Nanobody variants against an ArsR family transcriptional regulator

The nanobody covers a helical surface on an ArsR family transcriptional regulator from the Rhizobium/Agrobacterium group. A long helical stretch toward the target's C-terminus forms most of this surface, and a helix nearer the N-terminus supplies the rest. All structures and shifts in binding described here come from computation, and none has been measured.

Target sequence: MKRASTLLTAMSNPRRLQVLSLIARQEIAVGVLAEQIGLSQSALSQHLAKLRRAGSVKTRRDSQHTYYSCRSAAVLTVLSALEAIAWTEQAAAPSRAKAKVAG

Starting nanobody: EVKLVESGGGLVQPGGSLRLSCAASGRSVSDMNMGWYRQTPGKQRDLVAGIFGLVLIEYGDSVKGRFTISRDNTKNTVYLQMNSLKPEDTAVYYCAAQQIVLFDPNAKYYWGQGTQVTVSS

Residues are numbered sequentially along each chain, not by an antibody scheme. At the start, the nanobody's CDR2 loop gathers around target Ser80, while CDR1 and CDR3 both reach target Arg25 and Glu83. Side chains from all three loops, along with framework Tyr37, surround target Trp87. Each design makes one change to the reference, which is the best design so far and initially the starting nanobody.

Design 1. G53Q, in CDR2, is predicted to destabilize the complex and is not kept. Binder Gly53 lies just within reach of target Ser80 and Glu83. The glutamine variant cannot be placed reliably on the target, so its contacts are unknown. There may be too little room for a long side chain so close to the helix.

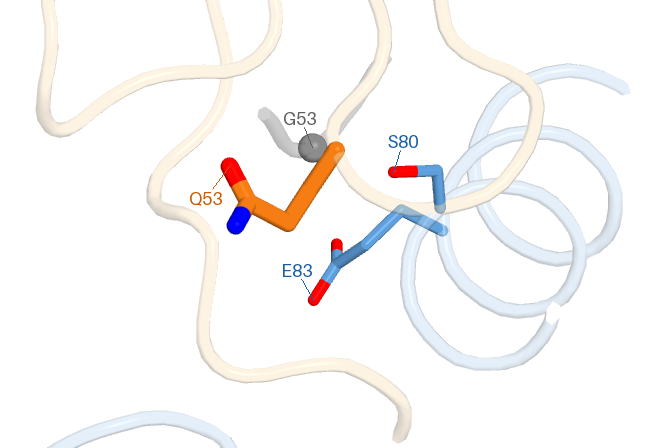
G53Q laid onto the reference pose near target Ser80 and Glu83, with the old residue in gray, the new one in orange and target residues in blue. These views use one predicted model apiece and draw its polar contacts as dashes; a bond that most other predictions lack is treated as absent in the text.

Design 2. With K108E in CDR3, the predicted stability of the complex is about the same, and the reference keeps lysine. Binder Lys108 only grazes Lys100 and Ala102 at the target's C-terminal end. Glutamate rests against target Lys100 and forms a salt bridge with it, but a charge pair at the edge of an interface, where water competes, may be worth little.

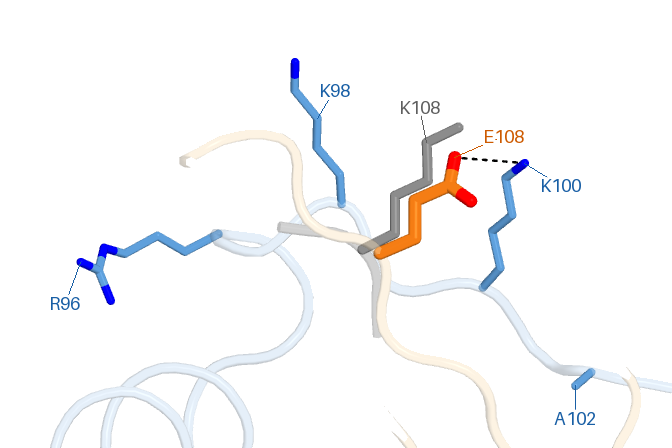
K108E beside target Arg96, Lys98, Lys100 and Ala102.

Design 3. The CDR1 change N33W is predicted to destabilize the complex. Binder Asn33 hydrogen-bonds to target Glu83 and lies against both Glu83 and Trp87. No dependable binding arrangement emerges for tryptophan, whose large ring plausibly does not fit where the small amide sits. Asparagine stays.

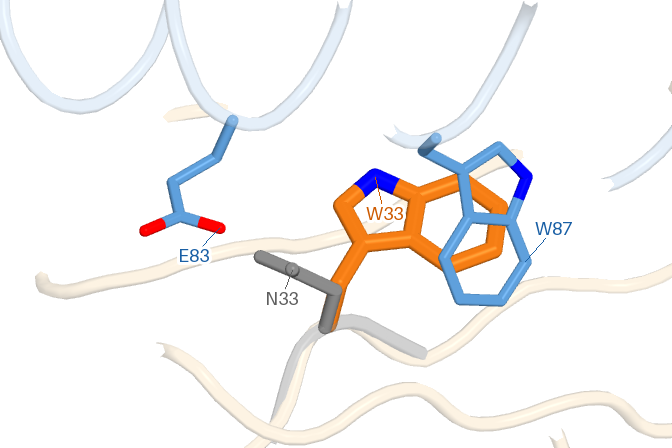
N33W laid onto the reference pose, with target Glu83 and Trp87.

Design 4. N33H puts histidine at the same position and is predicted to destabilize the complex, so the reference stands. The variant's placement is too uncertain to say whether the asparagine's contacts with target Glu83 and Trp87 survive. Histidine can form hydrogen bonds, which suggests that size or shape matters here as well as polarity.

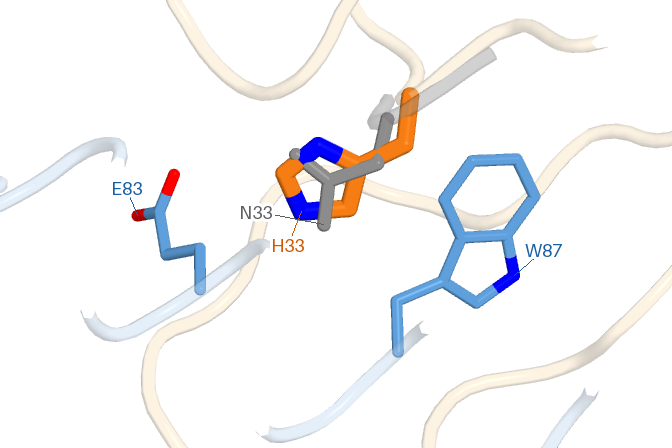
N33H with target Glu83 and Trp87.

Design 5. Q99G, in CDR3, is predicted to stabilize the complex greatly, and this design becomes the reference. Binder Gln99 has no lasting contact with the target, and glycine only brushes target Glu83. The gains appear farther along the loop, where Val101 now packs against target Ala86 and Phe103 makes a backbone hydrogen bond to target Gln18. Glycine allows backbone shapes that other residues resist, so it probably lets CDR3 settle more closely onto the helices.

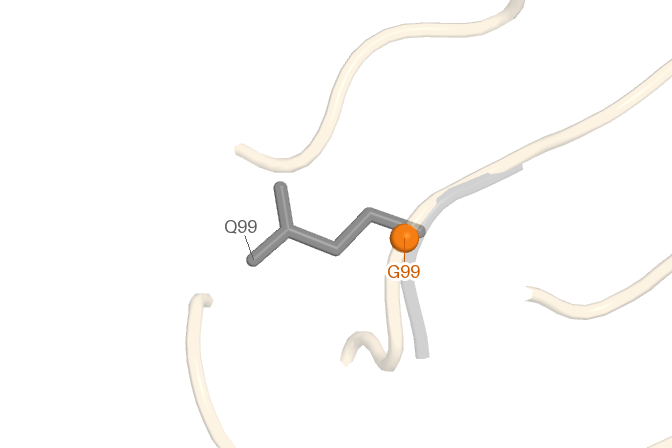
Q99G, with no target residue near enough to be drawn.

Design 6. For G35M, at the end of CDR1, the prediction is a strongly destabilized complex. Binder Gly35 makes only glancing contact with target Trp87. Methionine packs against that ring, but binder Asn33 and Ala96 both stop doing so. The likely reading is that glycine leaves space for the tryptophan to nestle among its neighbors and methionine intrudes on it. Glycine is retained.

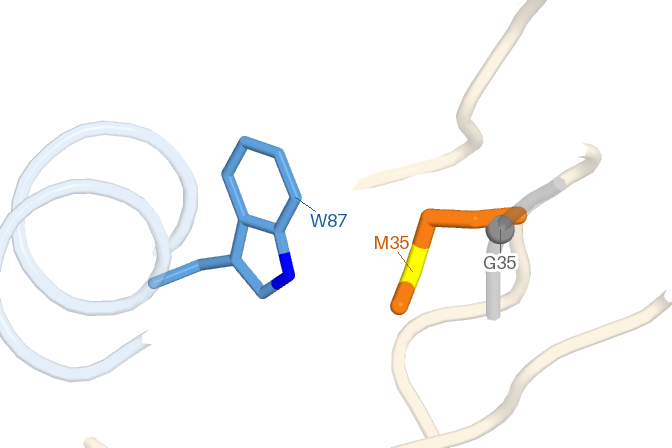
G35M next to target Trp87.

Design 7. F103V in CDR3 is predicted to stabilize the complex and is carried into the reference. Binder Phe103 rests on target Leu22 and makes a backbone hydrogen bond to Gln18. Valine keeps both and adds packing against target Ser21, although binder Asn33 no longer packs against target Glu83. A compact aliphatic side chain seems to sit on this helix more snugly than an aromatic ring.

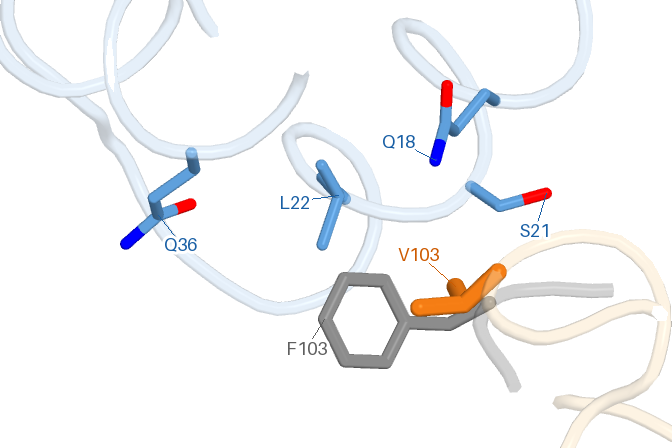
F103V with target Gln18, Ser21, Leu22 and Gln36.

Design 8. At the neighboring CDR3 position, L102H is predicted to destabilize the complex. Binder Leu102 lies against target Leu17, Leu79, Leu82 and Glu83, with a backbone hydrogen bond to Glu83. Histidine keeps that bond and adds a side-chain hydrogen bond to the same glutamate, but gives up packing with Leu79 and Glu83. The new bond apparently cannot repay a poorer fit in a patch lined with leucines, and the change is dropped.

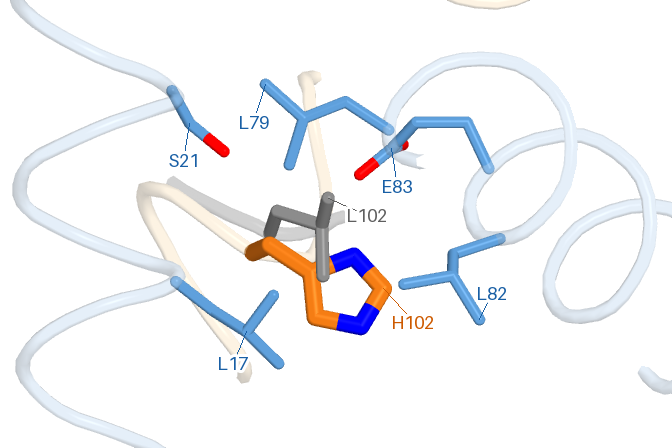
L102H among target Leu17, Ser21, Leu79, Leu82 and Glu83.

Design 9. I100L, also in CDR3, is predicted neither to stabilize nor to destabilize the complex appreciably. Leucine leans on target Glu83 as isoleucine does, and binder Asn33 regains its packing against that residue without evident benefit. The two isomers appear interchangeable here, and the reference keeps Ile100.

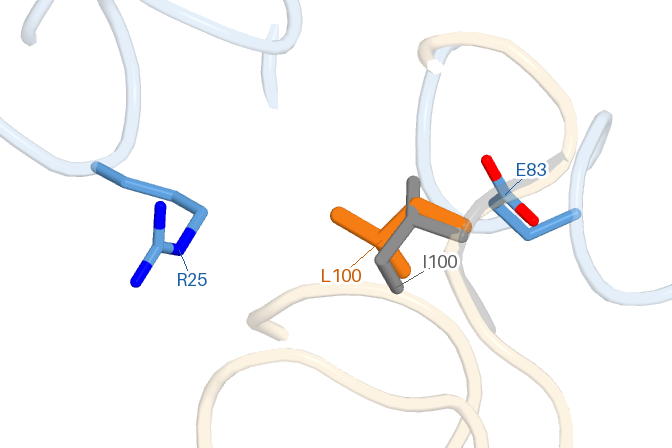
I100L with target Arg25 and Glu83.

Design 10. In CDR2, L56T is predicted to destabilize the complex, so leucine remains. Both the old and new side chains pack against target Ser80, and the contacts do not explain the difference. One possibility is that the shorter threonine covers less of the helix.

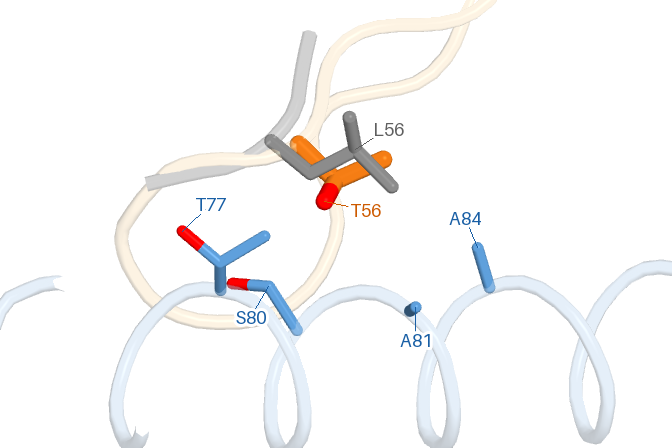
L56T near target Thr77, Ser80, Ala81 and Ala84.

Design 11. V103L in CDR3 leaves predicted stability essentially unchanged. Leucine keeps the valine's packing with target Ser21 and Leu22, while the backbone hydrogen bond to target Gln18 gives way to packing against that residue. The exchange seems to be roughly even, and Val103 stays in the reference.

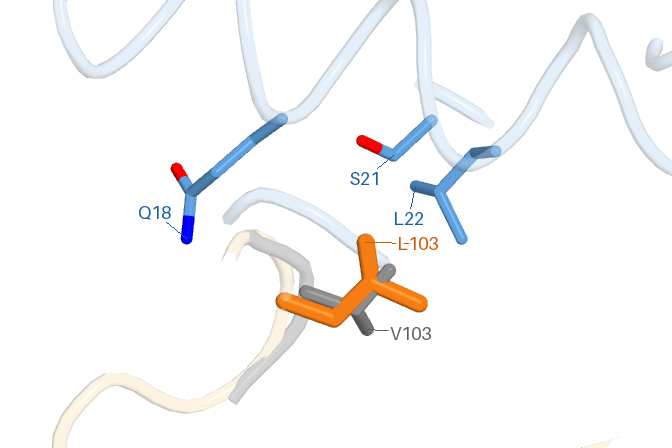
V103L with target Gln18, Ser21 and Leu22.

Design 12. Y109M, late in CDR3, is predicted to stabilize the complex and gives the new reference. Binder Tyr109 packs against target Trp87 and Gln90 and hydrogen-bonds to the Trp87 backbone. Methionine loses the bond but keeps the packing and extends it to target Ala91. Its flexible, nonpolar chain may follow the helix surface better than a rigid ring can.

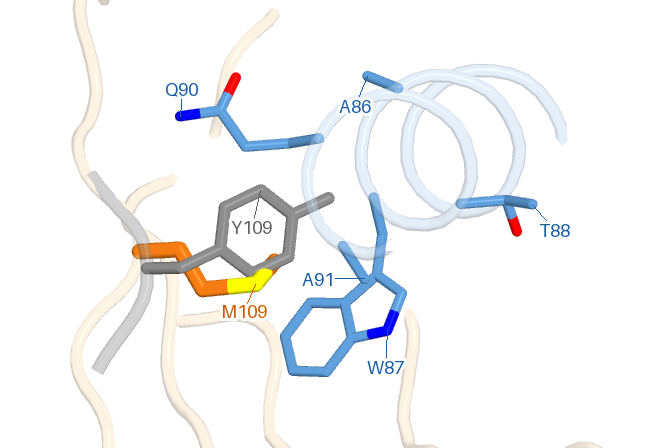
Y109M alongside target Ala86, Trp87, Thr88, Gln90 and Ala91.

Design 13. The CDR2 change L56R has little predicted effect on the complex and is not adopted. Arginine lies against target Ser80, as leucine does, and also reaches target Ala81. Its long hydrocarbon stem probably stands in for leucine, while its charged tip forms no salt bridge with the target.

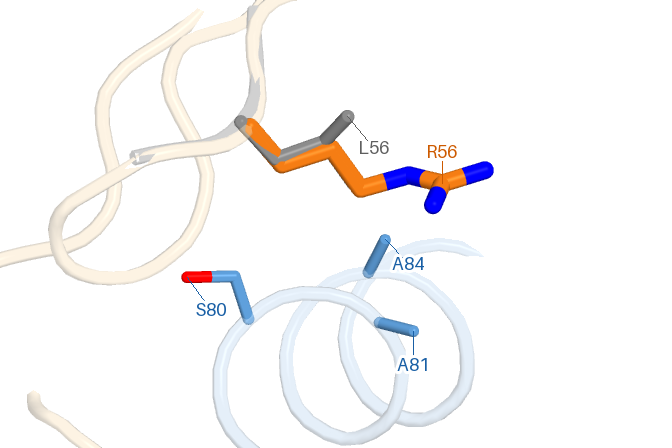
L56R near target Ser80, Ala81 and Ala84.

Design 14. L54D, in the same loop, is predicted to destabilize the complex. Binder Leu54 packs against target Ala24 and Arg25 and makes a backbone hydrogen bond to Ser80. Aspartate keeps the backbone bond and forms a salt bridge with Arg25, but the packing is lost. The charge pair probably fails to cover the lost nonpolar contact and the cost of drawing a carboxylate out of water. The reference keeps leucine.

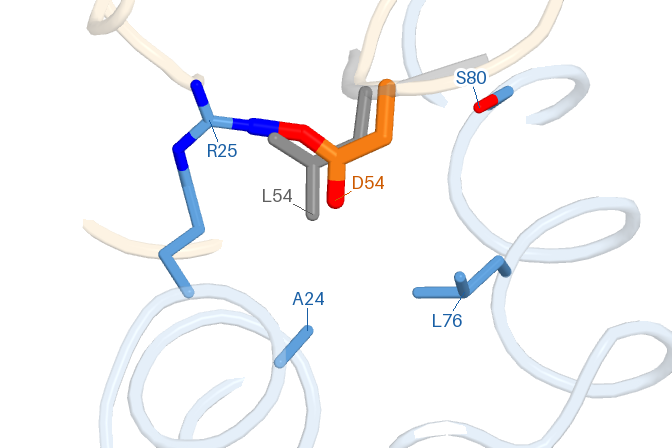
L54D with target Ala24, Arg25, Leu76 and Ser80.

Design 15. N33H, now made in CDR1 of a reference carrying Gly99, Val103 and Met109, is predicted to destabilize the complex severely. Histidine retains the asparagine's hydrogen bond to target Glu83 and its packing against Trp87, and even adds packing against Glu83. These contacts do not account for the loss, though the larger ring may strain a tight site. Asn33 is kept.

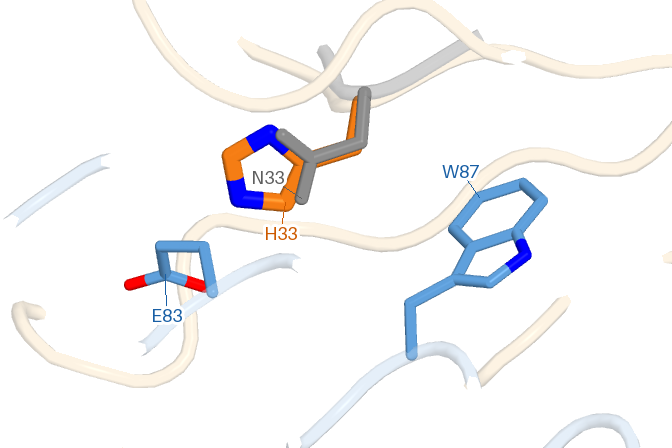
N33H in the current reference, with target Glu83 and Trp87.

Design 16. With L54P in CDR2, the complex is predicted to be about as stable as before, and the reference is unchanged. Proline leaves the leucine's partners, target Ala24 and Arg25, for target Leu76, Leu79 and Ser80. The backbone hydrogen bond to Ser80 is lost at this position and appears at binder Leu56. Target Arg25 also loses its hydrogen bond with the backbone of binder Ser30 and its packing with binder Ile100. The gains and losses appear to cancel.

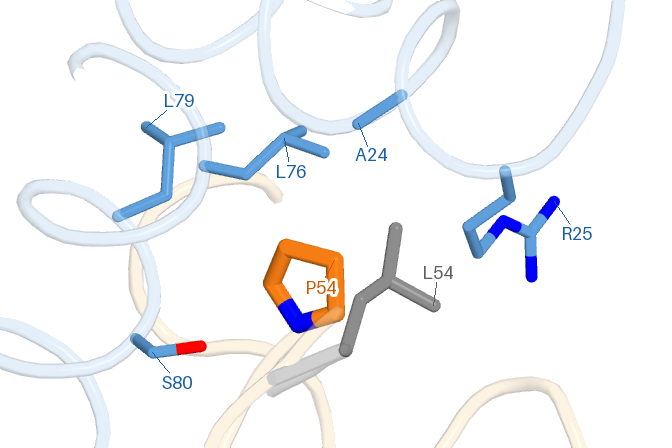
L54P among target Ala24, Arg25, Leu76, Leu79 and Ser80.

Design 17. A97S, at the base of CDR3, is predicted to be neutral for the complex. Alanine and serine each only skim target Trp87, and the added hydroxyl finds no partner on the target, which may be why it matters so little. Alanine stays.

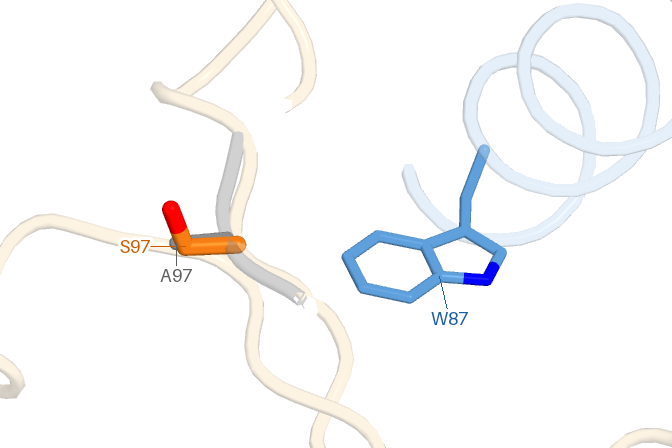
A97S near target Trp87.

Design 18. L56S in CDR2 is predicted to destabilize the complex and is set aside. Serine still contacts the leucine's partner, target Ser80, so the contacts alone give no reason. Taken with threonine and arginine at this position, the result suggests that a longer side chain is needed to cover the helix.

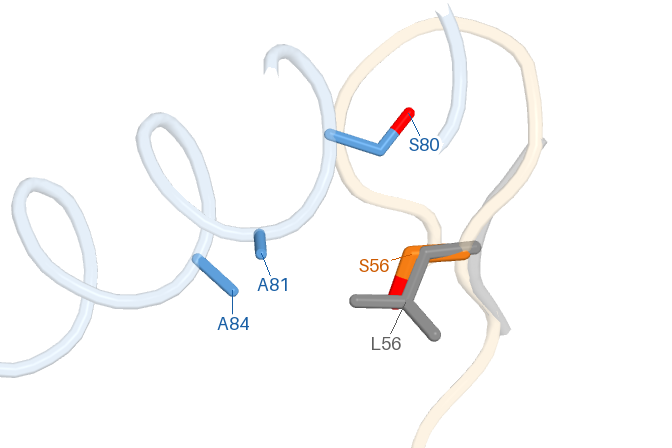
L56S near target Ser80, Ala81 and Ala84.

Design 19. V103L, repeated in CDR3 with Met109 present, makes no clear difference to predicted stability, and valine is retained. Leucine preserves the packing against target Ser21 and Leu22 but lacks the valine's backbone hydrogen bond to Gln18. As in design 11, aliphatic contact with this helix seems to be enough to match the reference.

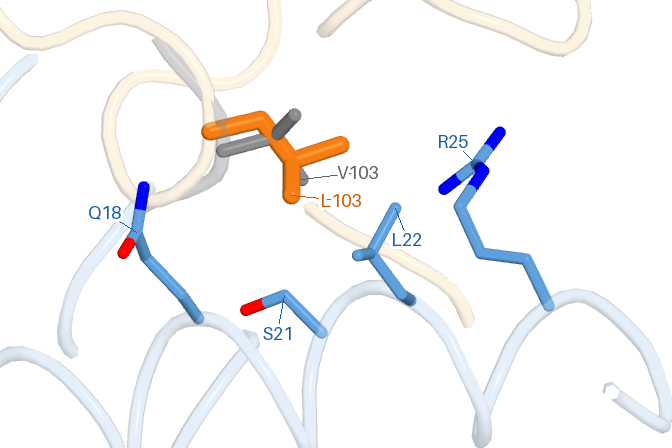
V103L with target Gln18, Ser21, Leu22 and Arg25.

The best of the series is design 12, which carries Q99G, F103V and Y109M. Together these changes are predicted to stabilize the complex greatly relative to the starting nanobody, and the interface is modelled with confidence.

Final nanobody: EVKLVESGGGLVQPGGSLRLSCAASGRSVSDMNMGWYRQTPGKQRDLVAGIFGLVLIEYGDSVKGRFTISRDNTKNTVYLQMNSLKPEDTAVYYCAAQGIVLVDPNAKMYWGQGTQVTVSS

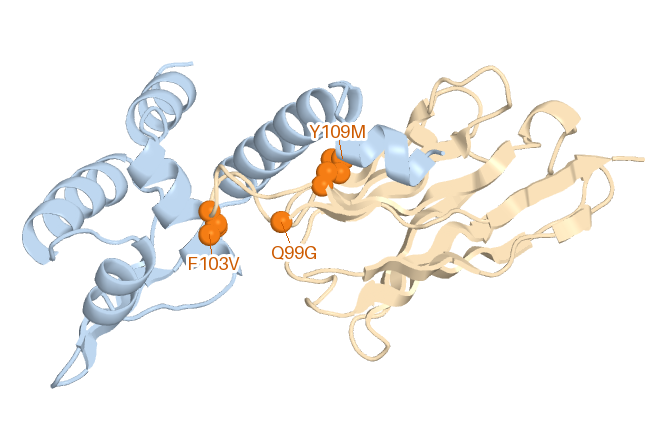
The whole final complex, with the target in pale blue, the nanobody in pale orange and the side chains that differ from the start as orange spheres.

The predictions favor a binder that encloses target Trp87 and lays its loop backbones along the helices. In the final design, binder Asn33, Tyr37, Phe52, Ala96, Gln98 and Met109 surround the tryptophan. Backbone hydrogen bonds run from binder Phe52, Leu54 and Val55 to target Ser80, from Val101 and Leu102 to target Glu83, from Val103 to target Gln18, and from Ser30 to target Arg25. Several of these binder positions are never varied, so their importance rests on the modelled contacts alone.

Small binder residues are favored where space or loop shape seems to matter: asparagine at 33 and glycine at 35, 53 and 99. Nonpolar, nonaromatic side chains suit the packing positions that are varied, with leucine at 102, valine or leucine at 103, methionine at 109, isoleucine or leucine at 100, and leucine or proline at 54. Position 56 does best with a longer side chain, either leucine or arginine. The predictions argue against added bulk at 33, 35 and 53, short polar residues at 56, and trading nonpolar packing at 54 or 102 for a salt bridge or a hydrogen bond.